# Substitutions in a minibinder against excisionase

The target is excisionase from Eubacteriales.

Target sequence: MMASCVTPGTSYMSKYETAVLPEHSAPKKGRAEVPISEKCLLTLEEAAAYTGIGICKLREISNDERCDFVLWNGTKRMLKKDKLKAYLEAAYSI

Starting binder: SSEEREKELEKILRKFKAHVEKNGSLTKQVVLDILRESGEADGEDMADYAEKKGAKAAIKALEKVIADVRS

Computed backbone of the complex, before any changes:
């Protein structure tokens, strides 16, 4: 089932991403706009920006039963930033 | 609106439960199909969760989401 790792344009992210794209260029200060480096939990999108690794690869790694950096918040996948960083620092390939 | 969102989520929940009652499980592809049919653009997390934790866990998680929307 590799179709889930295909990132079709805006079809899977359009509902919460399509408001106004310039919003990402003018971040609001305060609680809602904590810098990624200061957050403890990241979405796949944030983790991709933080690490430079694609969303599909991060999803694949986080699905592994041995993964210690995934946290399921209800049905939402979150990645524990510090554990993700440690995992990548220890790895020579992924 | 939150009322429309709640109704859409309840419809999805009913489809999950009906499928499990008939077939005993929820595969990743079935979850994706139900979500796509219901107009959900991003079902990958839910589908992966259901595959990893099973149908009962996925249903319970969706019930929590509905409860949060309802409040």
């Amino acid at each position: 089932m590799m179709a889930s790792c295909v990132t079709p344009g805006t079809s899977y992210m359009s509902k919460y991403e399509t408001a106004v794209l310039p919003e990402h260029s003018a971040p609001k200060k305060g609680r809602a706009e904590v810098p990624i480096s200061e957050k403890c939990l990241l979405t796949l999108e944030e983790a991709a920006a933080y690490t430079g690794i694609g969303i599909c690869k991060l999803r694949e790694i986080s699905n592994d039963e041995r993964c210690d950096f995934v946290l399921w918040n209800g049905t939402k996948r979150m990645l524990k930033k510090d554990k993700l960083k440690a995992y990548l620092e220890a790895a020579y390939s992924i | 609106s939150s009322e429309e969102r709640e109704k859409e989520l309840e419809k999805i929940l009913r489809k999950f439960k009906a499928h499990v009652e008939k077939n005993g499980s929820l595969t990743k592809q079935v979850v994706l199909d139900i979500l796509r049919e219901s107009g959900e653009a991003d079902g990958e997390d839910m589908a992966d969760y259901a595959e990893k934790k099973g149908a009962k866990a996925a249903i319970k998680a969706l019930e929590k989401v509905i409860a949060d929307v309802r409040s």

All structures and binding outcomes here are computational predictions, and none has been measured.

## Helix 3 and its neighbours

Design 1 puts Gly39→Ala + Lys52→Leu into the starting binder, the first parent. Gly39, in a loop, has no stable target contact; Lys52 hydrogen-bonds to the backbone of target Asn63. Predicted binding is greatly diminished, and no reliable complex emerges. Leucine cannot make that side-chain bond, and alanine may strain the loop.

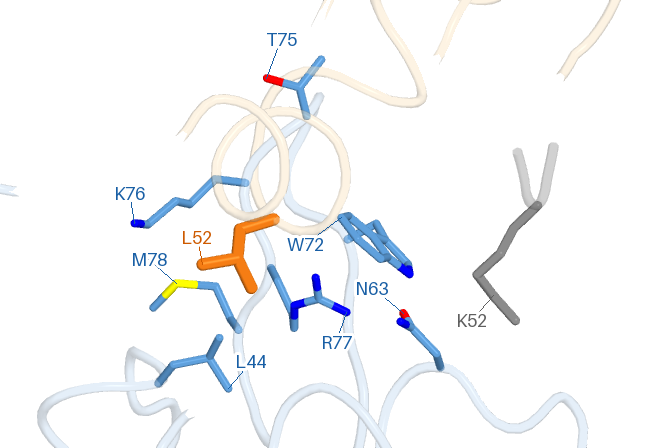
Lys52→Leu overlaid on the parent's pose near target Asn63 and Trp72, with the old side chain gray, the new orange and target residues blue. These views use one predicted model apiece and draw its polar contacts as dashes; the text goes by what most predictions agree on, which may be fewer bonds.

Design 2 is Tyr49→Leu + Ala61→Leu. Tyr49 on helix 3 rests against target Trp72; Ala61 on helix 4 grazes target Gly74 and Thr75. The variant gains predicted affinity and becomes the parent. The binder shifts, Leu49 meeting target Asn63 and Leu61 covering Trp72, which plausibly helps bury the indole. Binder Leu9 now reaches target Gly74, and Leu35 and Glu40 reach target Thr75, while Lys52 loses its bond.

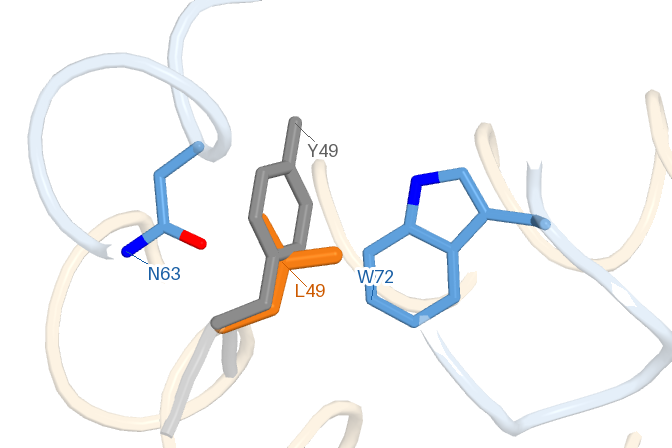
Tyr49→Leu beside target Asn63 and Trp72, with the old binder overlaid on the new pose.

Design 3 is Leu9→Asp + Asp48→Tyr + Lys60→Gly. Leu9 touches target Gly74, and Lys60 pairs with target Glu65. Asp48, on helix 3, lies against target Arg59, hydrogen-bonds to Asn63 and salt-bridges Arg77. The substitutions sharply weaken predicted binding, leaving no dependable pose. Lost charge pairs and an acid at a packing site could both contribute.

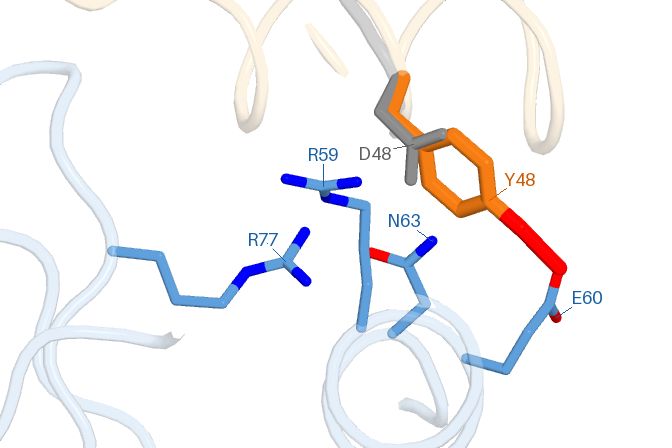
Asp48→Tyr among target Arg59, Glu60, Asn63 and Arg77.

Design 4, Asp42→Trp + Asp48→Gln, replaces acids paired with target Lys76 and Arg77, respectively. Modelled binding is greatly diminished, and the binder's placement becomes uncertain. This basic patch probably needs negative partners.

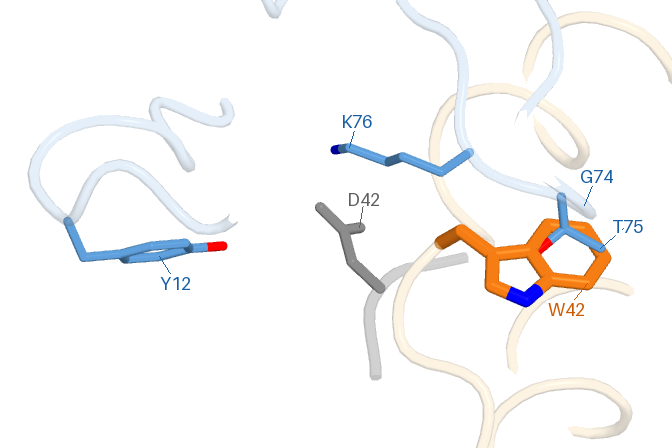
Asp42→Trp overlaid on the parent's pose near target Tyr12, Thr75 and Lys76.

Design 5 is Leu9→Asp + Met46→Leu + Lys53→Gln. On the target, Leu9 touches Gly74, Met46 touches Trp72 and Thr75, and Lys53 touches Asn63. The variant loses much of its predicted affinity and has no convincing pose. Asp9 is again a suspect, though branched leucine may also fit less well than flexible methionine.

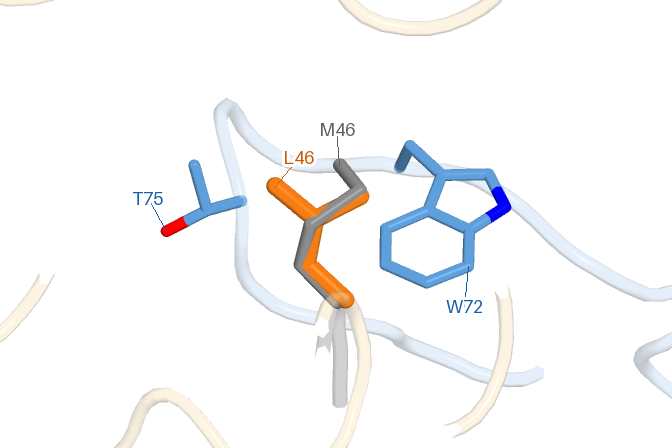
Met46→Leu beside target Trp72 and Thr75.

Design 6 is Asp48→Ser + Lys64→Phe. Asp48 engages target Arg59, Asn63 and Arg77; Lys64 only brushes target Glu65. The pair greatly weakens computed binding. Ser48 keeps the Arg59 and Asn63 contacts, but the binder shifts and target Arg77 loses its salt bridges to positions 48 and 45. Phe64 finds no steady partner. The missing negative charge is a likely cause.

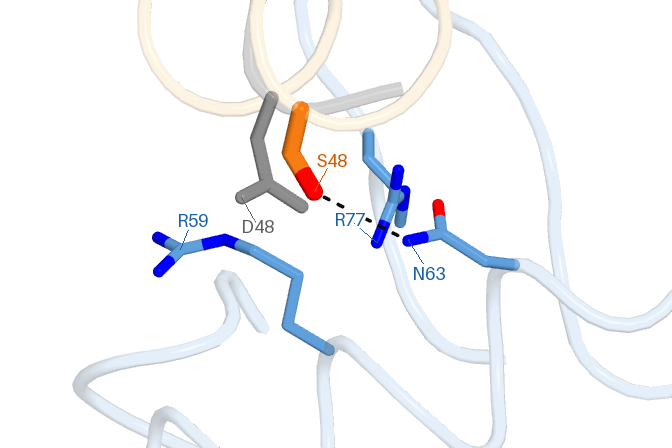
Asp48→Ser with target Arg59, Asn63 and Arg77.

Design 7, Thr27→Ser + Asp48→Glu, changes a loop residue without steady target contact and lengthens the acid facing target Arg77. Predicted binding is diminished. Glu48 retains the same partners, but binder Asp45 loses its Arg77 salt bridge and Leu49 moves from target Asn63 to Trp72. Length may matter as well as charge.

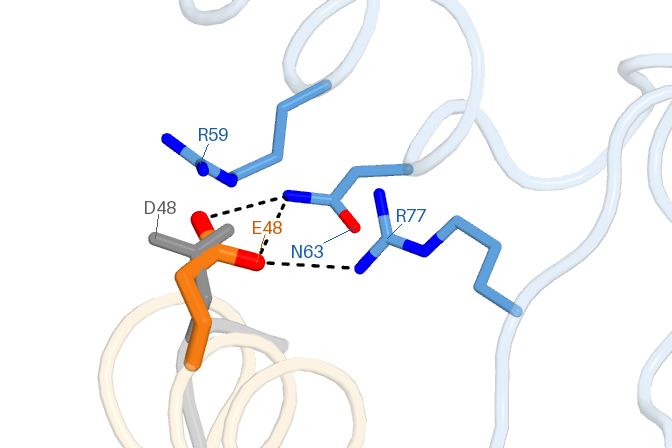
Asp48→Glu with target Arg59, Asn63 and Arg77.

Design 8 is Leu9→Ala + Asp45→His. Leu9 meets target Gly74. Asp45, on helix 3, touches target Trp72, salt-bridges Lys76 and Arg77, and hydrogen-bonds to the Arg77 backbone. The variant loses predicted affinity heavily, with no reliable pose. Histidine probably cannot sustain that network, and alanine offers less packing surface.

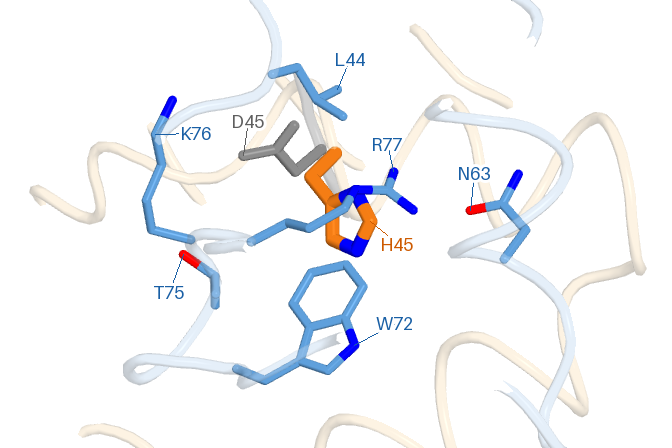
Asp45→His overlaid on the parent's pose near target Trp72, Lys76 and Arg77.

## Around target Trp72

Design 9 is Leu49→Tyr + Lys64→Arg. Leu49 contacts target Asn63, and Lys64 grazes target Glu65. The pair improves predicted binding, making this the parent. Tyr49 spans target Asn63 and Trp72, while Arg64 has no lasting contact. Broader ring packing may help, but the gain is hard to assign: the Asp45 bridge to target Arg77 disappears, as do the contacts of binder Lys53 and Lys60.

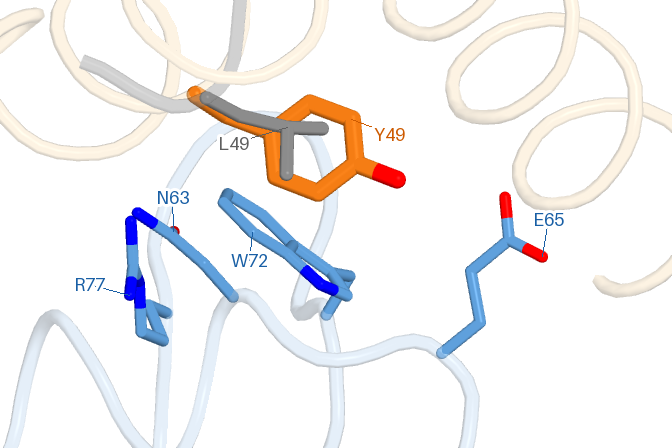
Leu49→Tyr among target Asn63, Glu65, Trp72 and Arg77.

Design 10 is Met46→Phe + Asp48→Glu + Leu61→Ala. Met46 and Leu61 both touch target Trp72, and Asp48 pairs with target Arg77. Computed binding is greatly diminished. Phe46 and Glu48 keep their predecessors' partners, but Ala61 falls short of Trp72 and binder Val65 leaves target Gly74. Thinner hydrophobic cover may compound a cost from the longer acid.

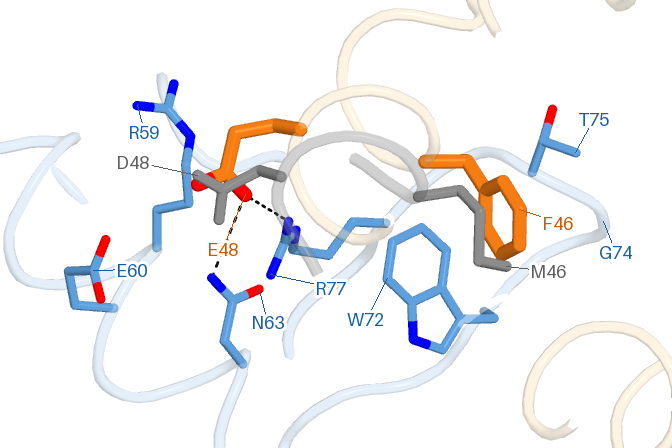
Asp48→Glu and Met46→Phe near target Arg59, Asn63, Trp72, Thr75 and Arg77.

Design 11, Tyr49→Leu + Leu61→Val, shrinks side chains that lie against target Trp72. The variant roughly keeps its predicted affinity, and the parent stays. Both smaller residues still reach Trp72. Binder Lys53 and Lys60 regain target Asn63 and Glu65, perhaps offsetting the loss of the Asp48 salt bridge.

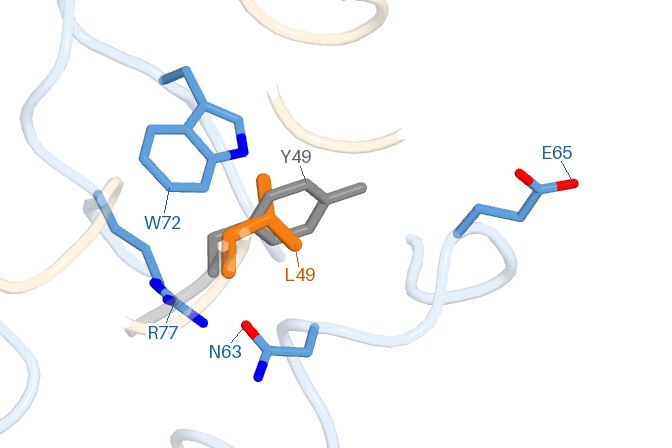
Tyr49→Leu among target Asn63, Glu65, Trp72 and Arg77.

Design 12 is Tyr49→Leu + Lys60→Arg. Tyr49 touches target Asn63 and Trp72; Lys60 has no steady partner in this parent. The pair weakens predicted binding. Leu49 keeps those contacts, Arg60 pairs with target Glu65, and binder Asp45 recovers its bridge to target Arg77, so the contacts do not explain the decline.

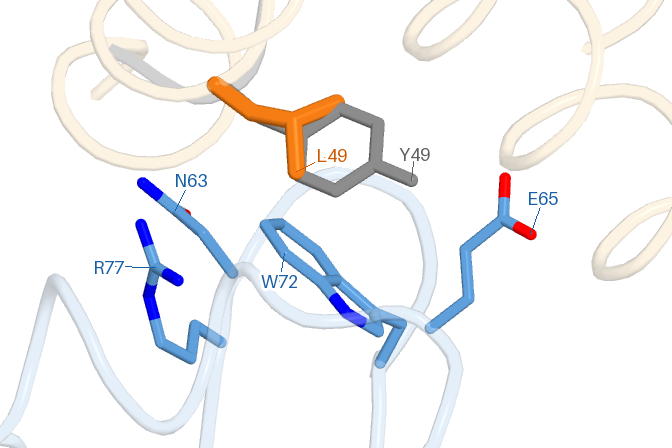
Tyr49→Leu beside target Asn63 and Trp72, with Glu65 and Arg77 also drawn.

Design 13 is Leu9→Glu + Asp45→Tyr. Leu9 sits against target Gly74, while Asp45 engages target Trp72, Lys76 and Arg77. Modelled binding is greatly diminished, with no trustworthy pose. A bulky neutral ring probably disrupts the aspartate's network, and glutamate may suit the Gly74 surface poorly.

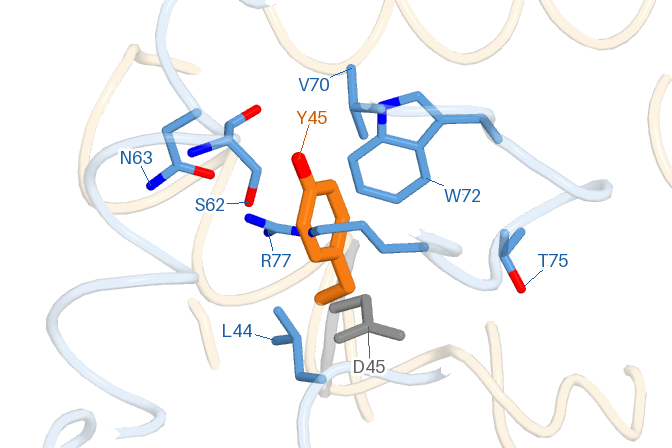
Asp45→Tyr overlaid on the parent's pose near target Trp72, Thr75 and Arg77.

Design 14 is Ile12→Val + Met46→Ala + Tyr49→Asn. Ile12 skims target Thr75, and Met46 and Tyr49 both contact target Trp72. The variant loses much of its predicted affinity and cannot be placed reliably. Stripping nonpolar surface from around the indole is a likely reason.

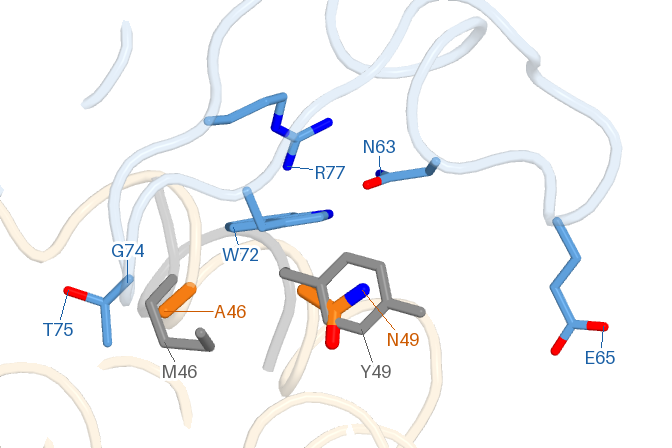
Met46→Ala and Tyr49→Asn near target Asn63, Trp72 and Thr75.

Design 15 is Tyr49→Asn + Lys52→Ser. Tyr49 lies across target Asn63 and Trp72, and Lys52 just reaches Asn63. The pair sharply weakens predicted binding. Asn49 hydrogen-bonds to Asn63 and still touches Trp72, but a small polar amide probably replaces hydrophobic bulk poorly. Ser52 may also destabilize helix 3.

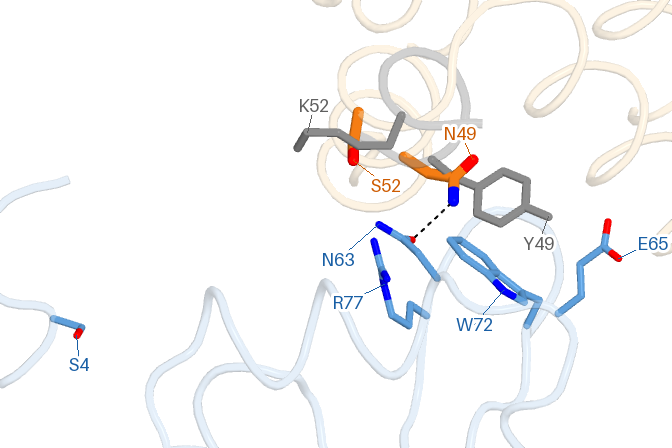
Tyr49→Asn and Lys52→Ser near target Asn63, Glu65 and Trp72.

## The flanking helices and the target's Gly74–Thr75 loop

Design 16 is Leu9→Ile + Glu51→Met. Leu9, on helix 1, touches target Gly74; Glu51 has no stable target contact. Predicted binding is diminished. Ile9 keeps Gly74, Met51 finds no partner, and binder Arg5 gains a hydrogen bond to the target Asn73 backbone. Binder Val65 leaves Gly74, but the contacts give no clear explanation.

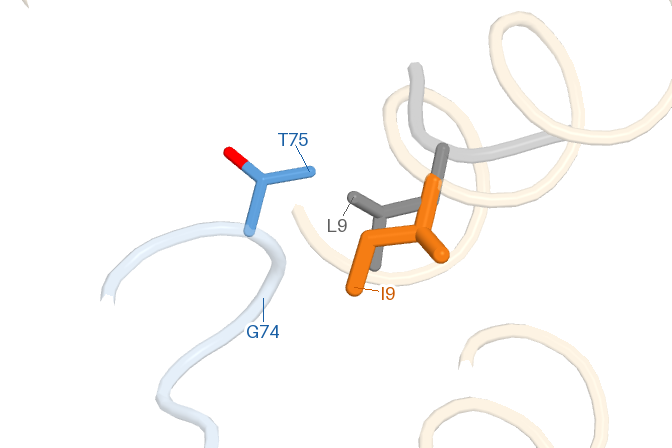
Leu9→Ile beside target Gly74 and Thr75.

Design 17 is Tyr49→Leu + Leu61→Val + Val69→Leu. Tyr49 and Leu61 touch target Trp72; Val69, near the end of helix 4, has no steady target contact. The variant gains predicted affinity and becomes the parent. Its contacts resemble those of design 11, which differs only at position 69, so Leu69 supplies the gain in this background. It has no steady target contact either and may act through the binder's own packing or helix stability.

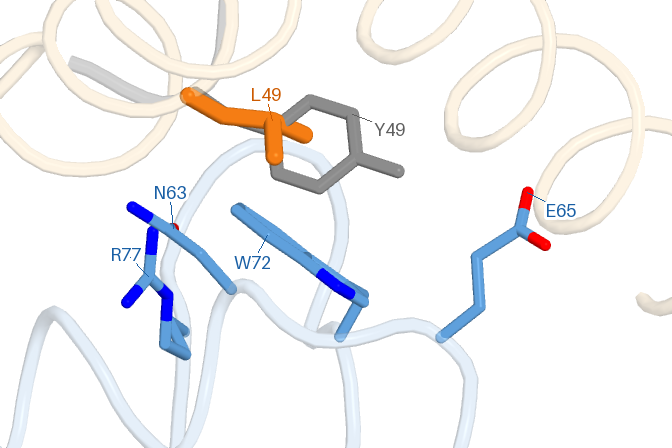
Tyr49→Leu with target Asn63, Glu65, Trp72 and Arg77.

Design 18 is Glu40→Asp + Lys53→Leu. Loop residue Glu40 both hydrogen-bonds to and rests against target Thr75; Lys53 touches target Asn63. The pair greatly weakens computed binding. Asp40 keeps the bond but loses the packing, and Leu53 still meets Asn63. Shorter reach may contribute, though this small change hardly explains so large a drop.

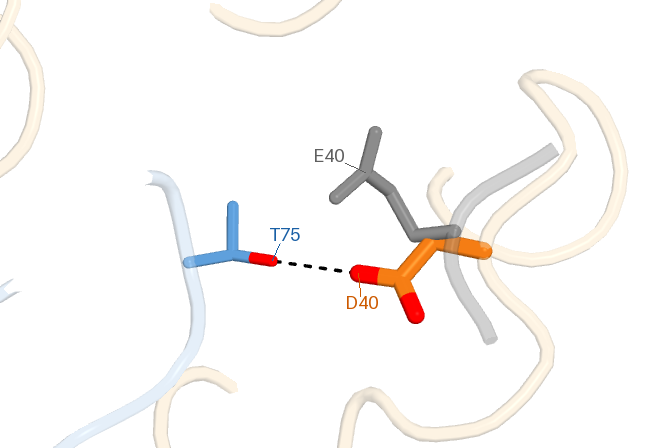
Glu40→Asp beside target Thr75, with the old binder overlaid on the new pose.

Design 19 is Leu35→Tyr + Asp45→Asn. Leu35, on helix 2, touches target Thr75, and Asp45 bonds with target Lys76 and Arg77. Predicted binding is greatly diminished, and no dependable complex forms. Asparagine has aspartate's shape without its charge, which may be decisive, although Tyr35 could also crowd Thr75.

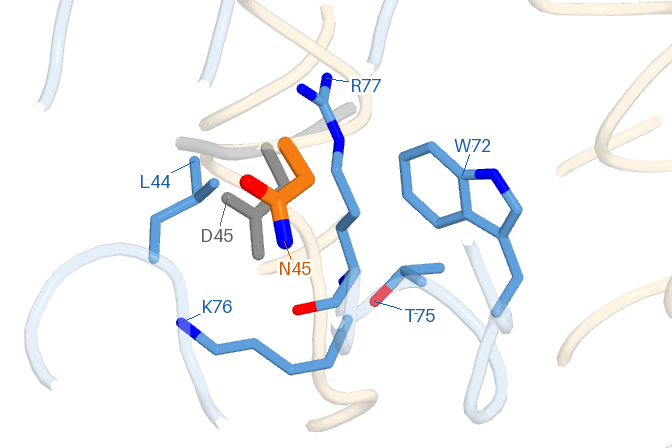
Asp45→Asn overlaid on the parent's pose near target Trp72, Lys76 and Arg77.

## The whole interface

Design 17 is the best overall, with predicted binding far better than the starting binder's. Relative to that start, it carries Tyr49→Leu + Ala61→Val + Lys64→Arg + Val69→Leu.

Final binder: SSEEREKELEKILRKFKAHVEKNGSLTKQVVLDILRESGEADGEDMADLAEKKGAKAAIKVLERVIADLRS

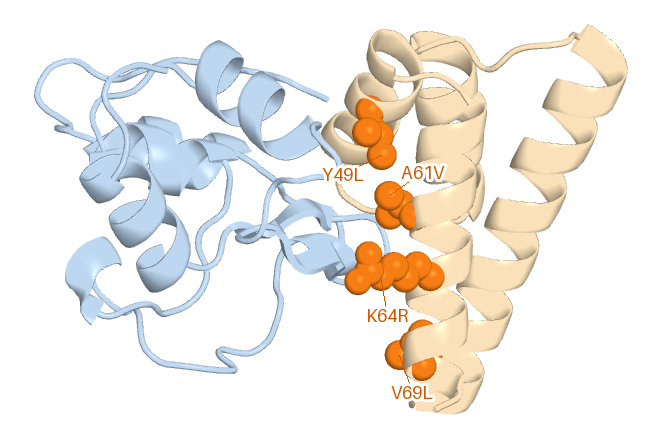
The final complex, with the target pale blue, the binder pale orange and side chains that differ from the start as orange spheres.

The predictions favor short acids facing the target's basic patch: binder Asp42 at Lys76, Asp45 at Lys76 and Arg77, and Asp48 at Arg59 and Asn63. Every design replacing one fares worse, though always alongside other substitutions.

Around target Trp72, they favor hydrophobic cover from methionine at binder position 46, leucine or tyrosine at 49, and leucine or valine at 61. Binder Leu9, Leu35 and Glu40 hold the target's Gly74–Thr75 loop, while Lys53 and Lys60 meet target Asn63 and Glu65. Leucine is favored at binder position 69 even without direct contact.

The predictions argue against neutralizing or enlarging the aspartates, putting an acid at position 9, or leaving alanine or a small polar side chain at positions 46, 49 or 61, where the binder covers target Trp72.